# A nanobody against a DUF982 domain-containing protein

The target is a DUF982 domain-containing protein from Ciceribacter.

Target sequence: MEDHMNELHITWCKPVIIRLPSGLTRRFDGPYEAKDFLENEWPLRRGRHRDNASRQCEAALKRIGSAEIAREAFIAAAIEADCYDTGEIAAAA

Starting nanobody, the binder, numbered sequentially along the chain: EVQLVESGGGLVQTGDSLRLSCAASGSTYIINQMAWFRQAPGKQRELVARVSYSRRTKYADFAKVRFTISRDTAKQTVYLQMSSLRPEDTAVYYCAVKVRVEDYWGQGTQVTVSS

Predicted starting complex, target first:
């Protein structure tokens, strides 16, 4: 019980927002929710960055890896899946 | 510090083809998108085409049939193959990339299509 609650308390300094192919956005505050989503609901079946993100999130949850390294890995996985929506390149001001 | 080097512009005749290239260097992060924009004299800069990391593309209506965007992720290079060029395609063509939340722009390459 205590370990599970502690995993839920691991949070990133800044959340990661992704946009799914359906248009739905999803907010991730830490590696626990991110790992669950990567393993169970991720839009790509395979991906080098997906696999690395899952490993880094797990390492952060076990407290043998950095939560912020896991955040960066999750962003890379989201870019790989076309889910990291920071807007289009602006043509003009 | 991302730097973009464009090449392939020039003067061509109506009906000709031209291939633009843009090589990105200096990024330690994945390049989210690579794109081509153009600006004709007296007009606003407009999207020609963009391509995502996974190679999903979007084209402006005027480009859908005659232009093809592609990227080579290993070389961090984006291409624009332009076919059946018309005088209306005369513009400065700009390469642009998005890295995380930041946009980076090339200096532009002139394409001039004569009658």
């Amino acid at each position: 019980m205590e370990d599970h609650m502690n995993e839920l308390h691991i949070t990133w300094c800044k959340p990661v927002i992704i946009r799914l192919p359906s248009g739905l956005t999803r907010r991730f505050d830490g590696p626990y929710e991110a790992k669950d989503f990567l393993e169970n609901e991720w839009p790509l079946r395979r991906g080098r960055h997906r696999d690395n993100a899952s490993r880094q999130c797990e390492a952060a949850l076990k407290r043998i890896g950095s939560a912020e390294i896991a955040r960066e890995a999750f962003i890379a996985a989201a870019i790989e899946a076309d889910c990291y929506d920071t807007g289009e390149i602006a043509a003009a001001a | 510090e991302v730097q973009l080097v464009e090449s392939g512009g020039g003067l061509v005749q109506t009906g000709d083809s031209l291939r633009l290239s843009c090589a990105a260097s200096g990024s330690t992060y994945i390049i989210n998108q690579m794109a081509w924009f153009r600006q004709a004299p007296g007009k606003q800069r407009e999207l020609v085409a963009r391509v995502s990391y996974s190679r999903r593309t979007k084209y402006a209506d005027f480009a859908k049939v005659r232009f093809t965007i592609s990227r080579d992720t290993a070389k961090q290079t984006v291409y624009l193959q332009m076919s059946s060029l018309r005088p209306e395609d005369t513009a400065v063509y700009y390469c642009a990339v998005k890295v995380r939340v930041e946009d980076y722009w090339g200096q532009g390459t002139q394409v001039t299509v004569s009658s």

Every structure and every binding outcome described here is computed; none has been measured.

## Step 1: R50F and D103M

If we make R50F in CDR2 and D103M in CDR3 together, do we lose affinity?

Prediction: Yes, affinity falls by a large margin, and the starting design stays the working design.

In the working design, the binder's Arg50 forms a salt bridge with the target's Glu88. The side chain of Asp103 hydrogen-bonds to the backbone of the target's Ala90 and rests against Ile89. Phenylalanine and methionine carry no charge and can make neither polar contact, which may be part of the cost. The model gives no reliable pose for the variant, so the share of each replacement stays open.

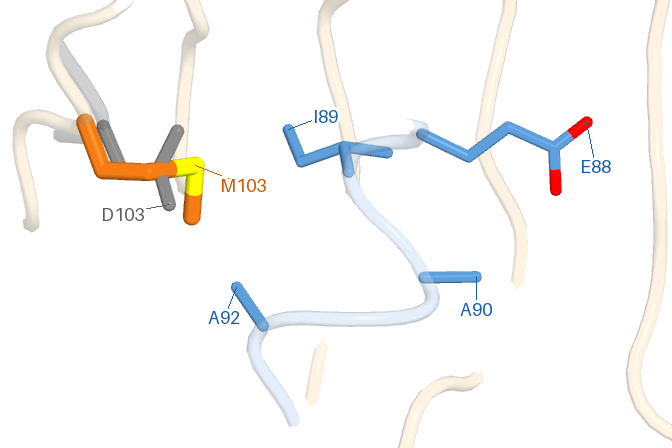
Close-up of D103M, with the old side chain gray, the new one orange and the target's Glu88, Ile89, Ala90 and Ala92 blue. Dashes in these pictures mark polar contacts in a single prediction; a bond that most other predictions lack is treated as absent in the text.

## Step 2: R50L, Y53W and D103A

Does the combination of R50L and Y53W in CDR2 with D103A in CDR3 leave binding unchanged?

Prediction: No, binding goes down, and the working design is kept as it was.

The binder's Tyr53 lies against the target's Ile79 and Glu80, while Arg50 and Asp103 hold the polar contacts to Glu88 and Ala90. Leucine and alanine cannot replace those, a plausible reason for the drop. Tryptophan keeps an aromatic ring at 53 but is bulkier. With no dependable pose for the variant, the three effects cannot be separated.

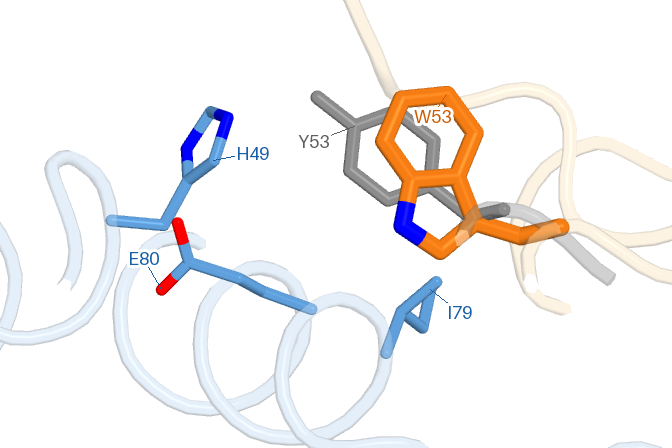
Close-up of Y53W, with the target's His49, Ile79 and Glu80.

## Step 3: S52T and E102V

Would the variant with S52T in CDR2 and E102V in CDR3 hurt the binder's grip on the target?

Prediction: No, it would improve it. Both replacements enter the working design.

Neither position does much directly. Residue 52 only grazes the target's Asp82, as serine and as threonine alike, and residue 102 has no steady contact in either form. Elsewhere, the binder's Asn32 gains a hydrogen bond to the target's Thr86, while Arg50 keeps its salt bridge but packs less closely on Glu88. The contacts explain little of the gain. One inference is that losing a negative charge at 102 helps near a target surface that carries several acids.

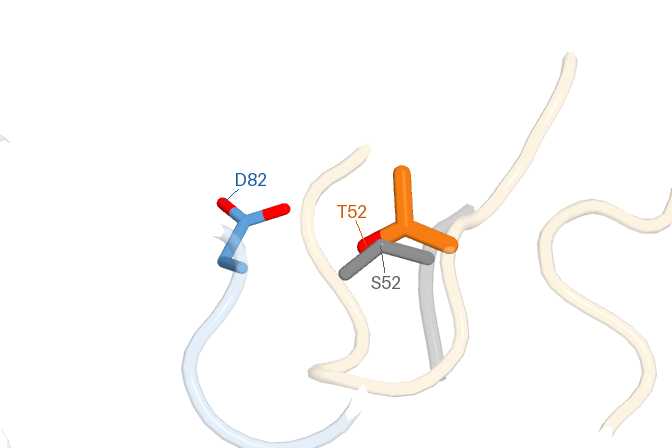
Close-up of S52T, with the target's Asp82.

## Step 4: K98R and R100G

Would it be possible for you to tell me how binding shifts, if at all, with the K98R and R100G variant, both in CDR3?

Prediction: It shifts downward, so neither replacement is carried forward.

Arg98 does much of what Lys98 did: its side chain hydrogen-bonds to the target's backbone at Thr86 and Glu88, and it still packs on Ile89. Position 100 changes more. Arg100 has a salt bridge with the target's Glu72 and packs on Ile75, although it also sits near the like-charged Arg71. Glycine has no side chain and keeps none of this, a likely reason for the loss. The hydrogen bonds from Asn32 to Thr86 and from Asp103 to Ala90 vanish as well.

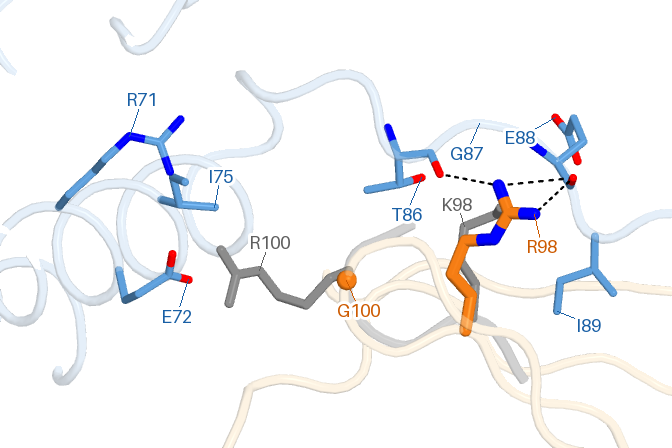
Close-up of K98R and R100G, with the target's Arg71, Glu72, Ile75, Thr86, Gly87, Glu88 and Ile89.

## Step 5: N32L, K98L and D103F

Would N32L in CDR1, combined with K98L and D103F in CDR3, strengthen how the binder grips the target?

Prediction: No, it weakens the grip severely. The working design does not change.

All three original side chains are polar and hydrogen-bond to the target: Asn32 to Thr86, Lys98 to the backbone of Thr86, and Asp103 to the backbone of Ala90. Leucine and phenylalanine side chains cannot hydrogen-bond, so losing all three at once is a reasonable inference for the drop. No trustworthy pose exists to show which loss matters most.

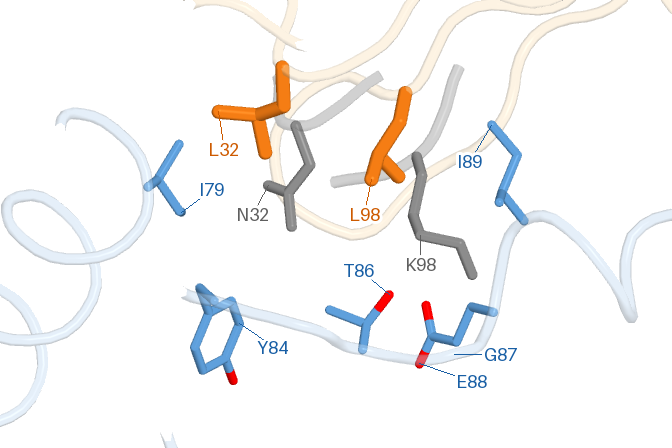
Close-up of N32L and K98L, with the target's Ile79, Tyr84, Thr86, Gly87, Glu88 and Ile89.

## Step 6: I30A and K98H

Does pairing I30A in CDR1 with K98H in CDR3 weaken or strengthen binding to the target?

Prediction: Weakens, and by a lot; the working design stands.

The binder's Ile30 fills a greasy spot formed by the target's His49, Ala76 and Ile79. Alanine is much smaller and would cover less of it, which probably costs binding. Histidine is shorter than lysine and may not reach the same contacts around Thr86 to Ile89. The variant has no reliable pose, and the two replacements are not tested apart.

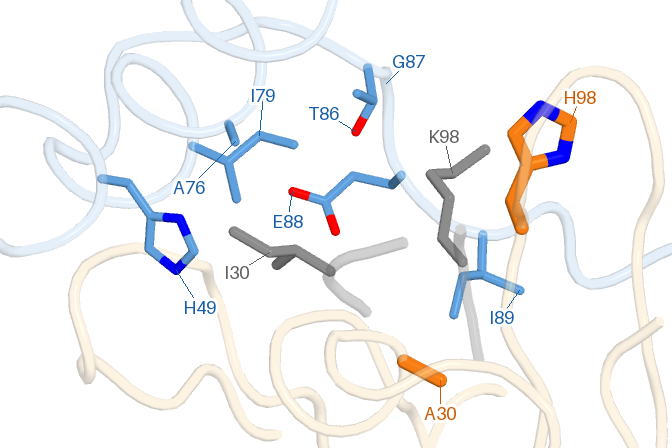
Close-up of I30A and K98H laid onto the earlier design's pose, with the target's His49, Ala76, Ile79, Thr86, Gly87, Glu88 and Ile89.

## Step 7: R50S and A96T

If we make R50S in CDR2 and A96T in CDR3, do we lose affinity?

Prediction: Yes, affinity falls, and both positions return to what they were.

Ser50 is short and uncharged, so the salt bridge to the target's Glu88 is gone and nothing steady replaces it. Thr96 still packs on Ile89, as Ala96 did. Around them, the side chains of Gln33 and Lys98 lose their hydrogen bonds to the target's backbone at Gly87 and Thr86. The combined loss of polar contacts may explain the result, though not which replacement sets it off.

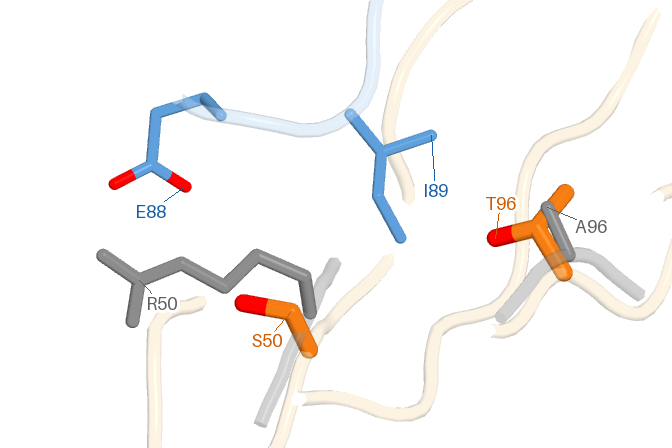
Close-up of R50S and A96T, with the target's Glu88 and Ile89.

## Step 8: Y53T, R100F and D103E

Does the set of Y53T in CDR2 with R100F and D103E in CDR3 leave binding unchanged?

Prediction: No, binding goes down, and the working design carries on without them.

The contacts alone would not suggest this. Thr53 gains side-chain hydrogen bonds to the target's backbone at Ile79 and Glu80, but no longer packs on Ile79. Phe100 gives up Glu72 and Ile75 for Ile79, Tyr84 and Thr86. Glu103 keeps both of Asp103's contacts. One possible cost is the loss of tyrosine's broad ring against Ile79, but the three changes came together.

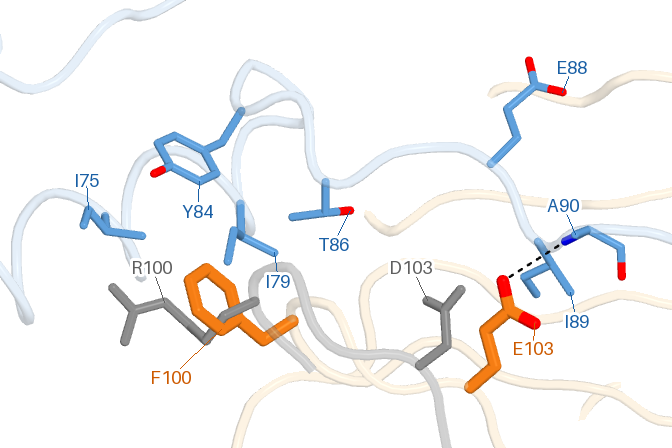
Close-up of R100F and D103E, with the target's Ile75, Ile79, Tyr84, Thr86, Glu88, Ile89 and Ala90.

## Step 9: S54R and D103Y

Would the variant with S54R in CDR2 and D103Y in CDR3 hurt the binder's grip on the target?

Prediction: Yes, it would weaken binding greatly, so the working design is retained.

Ser54 sits at the edge of the target's Glu80 and Asp82. Arginine has the right charge for two acids, but it is far larger than serine, and its bulk may not fit there. At 103, tyrosine gives up the acid that bonds to Ala90's backbone. With no confident placement of either side chain, both explanations remain tentative.

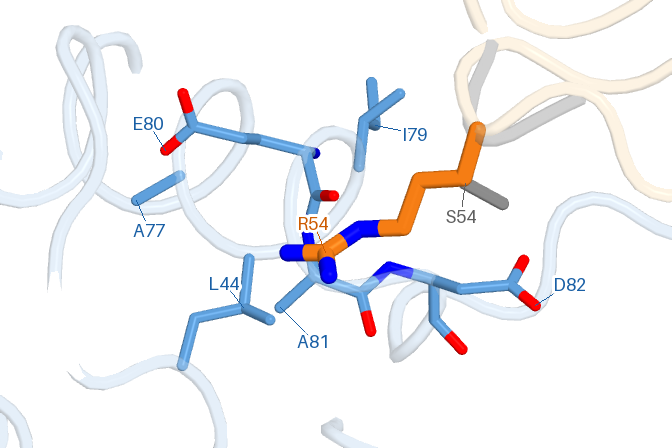
Close-up of S54R laid onto the earlier design's pose, with the target's Leu44, Ala77, Ile79, Glu80, Ala81 and Asp82.

## Step 10: I30S and V97K

Would it be possible for you to tell me how binding shifts, if at all, with I30S in CDR1 and V97K in CDR3?

Prediction: It shifts sharply downward, and neither replacement is kept.

Serine is small and polar, a poor match for the greasy surface of His49, Ala76 and Ile79 that the binder's Ile30 covers. Val97 only skims the target's Ile89, and lysine would bring a charge close to that hydrophobic side chain. Either could contribute; the model yields no firm pose to decide between them.

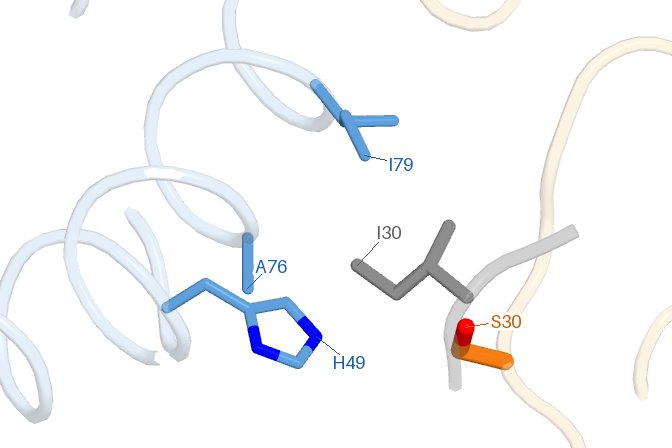
Close-up of I30S laid onto the earlier design's pose, with the target's His49, Ala76 and Ile79.

## Step 11: Y29F, S54A and R100M

Would Y29F in CDR1, S54A in CDR2 and R100M in CDR3 together strengthen how the binder grips the target?

Prediction: Yes, it strengthens binding. All three join the working design.

Tyr29 merely skirts the target's Glu72, whereas Phe29 lies against Glu72, Ile75, Ala76 and Ile79. Ala54 now packs on Asp82. Met100 loses the salt bridge to Glu72 but keeps its packing on Ile75, and it no longer places a positive charge near the target's Arg71. A greasier fit along this helix is the likely reason, with the credit shared among the three.

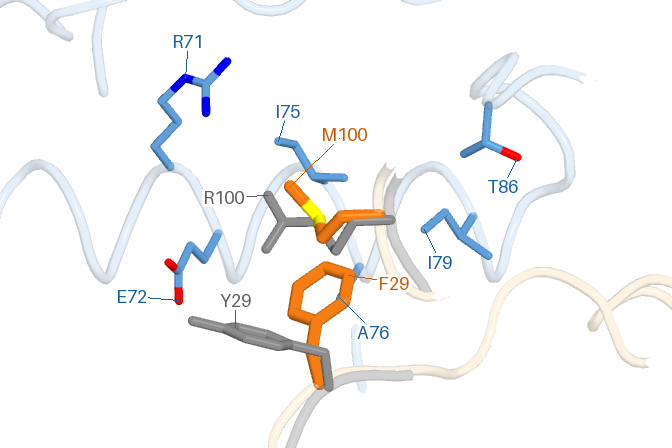
Close-up of Y29F and R100M, with the target's Arg71, Glu72, Ile75, Ala76, Ile79 and Thr86.

## Step 12: I30G and Y53F

Does combining I30G in CDR1 with Y53F in CDR2 weaken or strengthen binding to the target?

Prediction: Weakens, by a wide margin, and the working design is left alone.

Glycine removes the whole side chain that Ile30 sets against His49, Ala76 and Ile79, a likely source of much of the damage. Phe53 keeps the ring of Tyr53 and loses only its hydroxyl, so it is the milder change on paper. Without a reliable pose, that division is a guess.

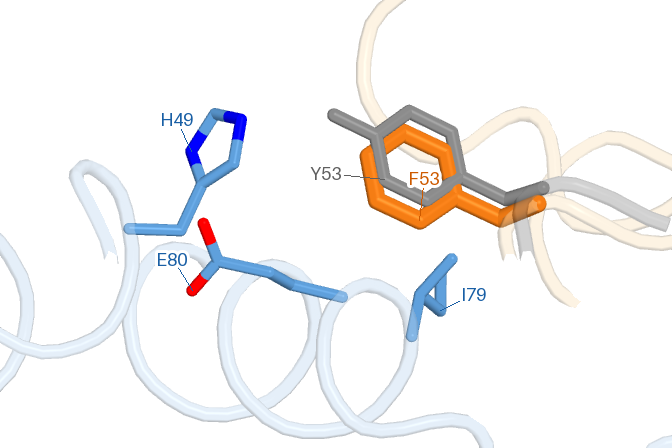
Close-up of Y53F, with the target's His49, Ile79 and Glu80.

## Step 13: T52S and M100R

If we make T52S in CDR2 and M100R in CDR3, undoing two earlier replacements, do we lose affinity?

Prediction: Yes, affinity falls a long way. Thr52 and Met100 stay in the working design.

Arg100 recovers its salt bridge to the target's Glu72, still packs on Ile75, and adds a hydrogen bond from its own backbone to Thr86. Yet it is again close to the like-charged Arg71, and Phe29 loses its packing on Glu72, Ile75 and Ala76. Charge repulsion together with that lost packing may outweigh the salt bridge. Ser52 only brushes Asp82, and its share is unknown.

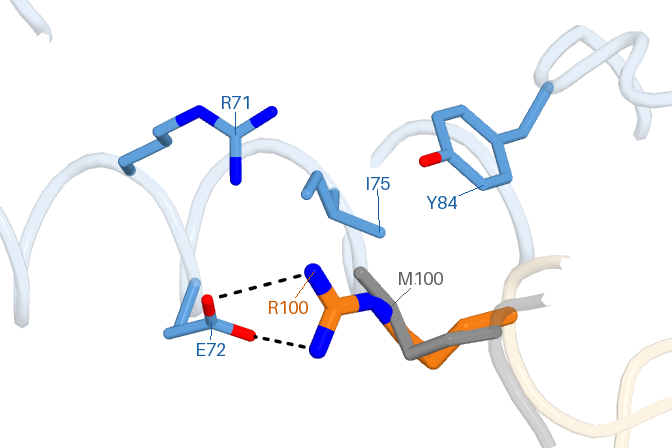
Close-up of M100R, with the target's Arg71, Glu72, Ile75 and Tyr84.

## Step 14: F29Y, M100S and D103S

Does the trio of F29Y in CDR1 with M100S and D103S in CDR3 leave binding unchanged?

Prediction: No, binding goes down, and the working design keeps its own residues.

Tyr29 retreats to a glancing contact with the target's Glu72, Ser100 comes only near Thr86, and Ser103 only near Ile89. Lys98 gains side-chain hydrogen bonds to the backbone of Thr86 and Glu88, but these do not make up the difference. The likely reason is that more polar or smaller side chains cover less of the greasy surface around Ile75.

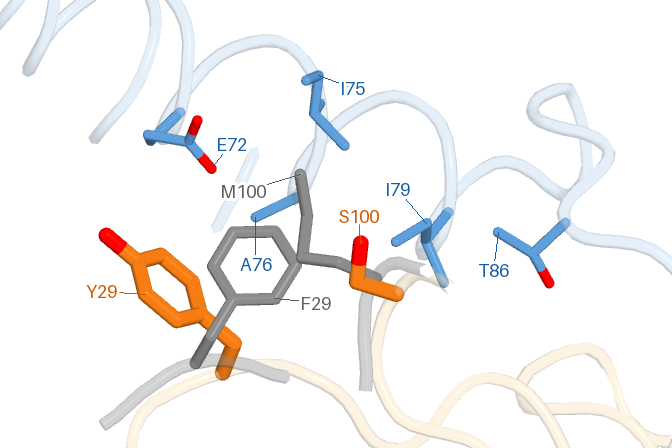
Close-up of F29Y and M100S, with the target's Glu72, Ile75, Ala76, Ile79 and Thr86.

## Step 15: R50S, K98T and D103L

Would the variant with R50S in CDR2 and K98T and D103L in CDR3 hurt the binder's grip on the target?

Prediction: No, it would improve it, and by a large margin. All three replacements enter the working design.

On contacts alone this looks like a loss: the salt bridge from Arg50 to Glu88 and the hydrogen bond from Asp103 to Ala90 both disappear. But the modelled pose shifts. Thr98 still packs on the target's Ile89, Leu103 packs on Glu88, Gln33 reaches Ile89, Phe37 reaches Ala92, and Asn32 hydrogen-bonds to the backbone of Tyr84. Fewer charged side chains may suit this greasier arrangement, but the contacts do not fully account for so large a gain, nor do they divide it among the three.

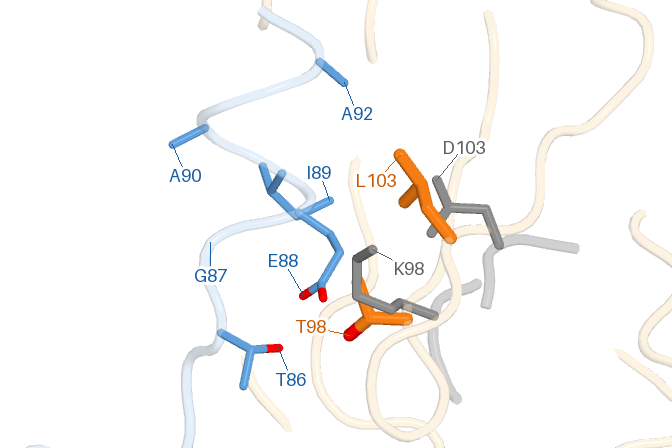
Close-up of K98T and D103L, with the target's Thr86, Gly87, Glu88, Ile89, Ala90 and Ala92.

## Step 16: T98S, V101I and L103Y

Would it be possible for you to tell me how binding shifts, if at all, with T98S, V101I and L103Y, all in CDR3?

Prediction: It shifts downward, and the working design remains as it was.

Tyr103 looks busy: its side chain hydrogen-bonds to the backbone of the target's Thr86 and packs on Ile89 and Ala92. The neighbours pay, however. Ser98, lacking threonine's methyl group, barely meets Ile89, and Ile101 has only a loose hold near Tyr84 and Thr86. Asn32 loses its bond to Tyr84's backbone, Phe37 leaves Ala92, and Leu47 leaves Ile89. Weaker packing across this region is the probable reason.

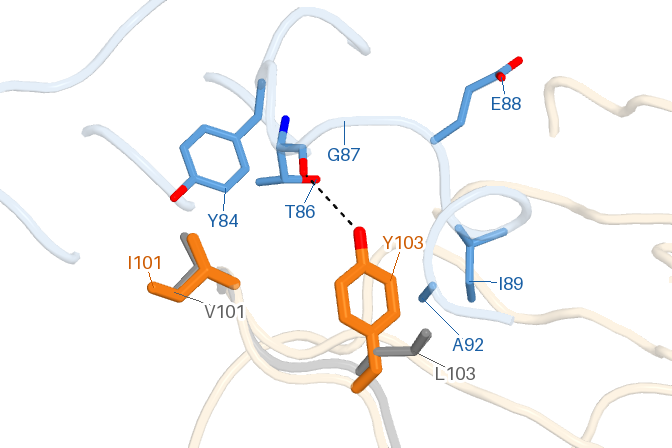
Close-up of V101I and L103Y, with the target's Tyr84, Thr86, Gly87, Glu88, Ile89 and Ala92.

## The best design

The best design overall is the one formed at the R50S, K98T and D103L step. It differs from the start by Y29F, R50S, S52T, S54A, K98T, R100M, E102V and D103L, and is predicted to bind far better.

Final nanobody sequence: EVQLVESGGGLVQTGDSLRLSCAASGSTFIINQMAWFRQAPGKQRELVASVTYARRTKYADFAKVRFTISRDTAKQTVYLQMSSLRPEDTAVYYCAVTVMVVLYWGQGTQVTVSS

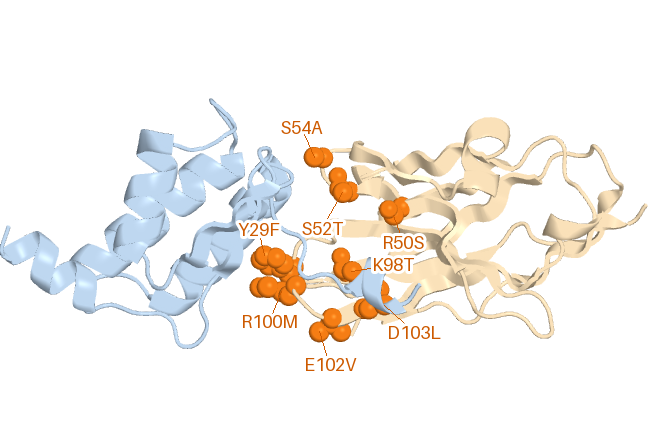
The whole final complex, target pale blue and binder pale orange, with the side chains that differ from the start as orange spheres.

## What this target wants from a binder

The predictions favor a binder that covers two greasy patches and uses charge sparingly.

The first patch is the target helix with Ile75, Ala76 and Ile79, beside His49. Position 30 wants a large hydrophobic side chain: alanine, serine and glycine each came with a severe predicted loss, though never alone. Position 29 favors phenylalanine over tyrosine, and position 100 favors methionine. Glycine, serine and phenylalanine at 100 all sat in weaker variants, and arginine there faces the target's Arg71. Tyr53 is best kept, since tryptophan, threonine and phenylalanine all appeared in losing combinations.

The second patch is the target's end, around Ile89 and Ala92. Phe37, Leu47 and Trp105 of the binder's framework pack there in the final model, and none was varied. Threonine at 98 and leucine at 103 belong to the best design, but they arrived together with Ser50, so their separate worth is unknown. Ser50 itself also appeared in a losing pair, so its value seems to depend on its partners.

Between the patches, the target's Asp82 is met by Arg56, Thr52 and Ala54. A small residue is favored at 54, where arginine was part of a large predicted loss. Asn32 is worth keeping for its hydrogen bonding, although its only replacement, leucine, was tested in company.

What to avoid is shrinking Ile30, placing a positive charge beside Arg71, and judging a variant by its number of polar contacts: several variants gained hydrogen bonds or salt bridges and were still predicted to bind less well.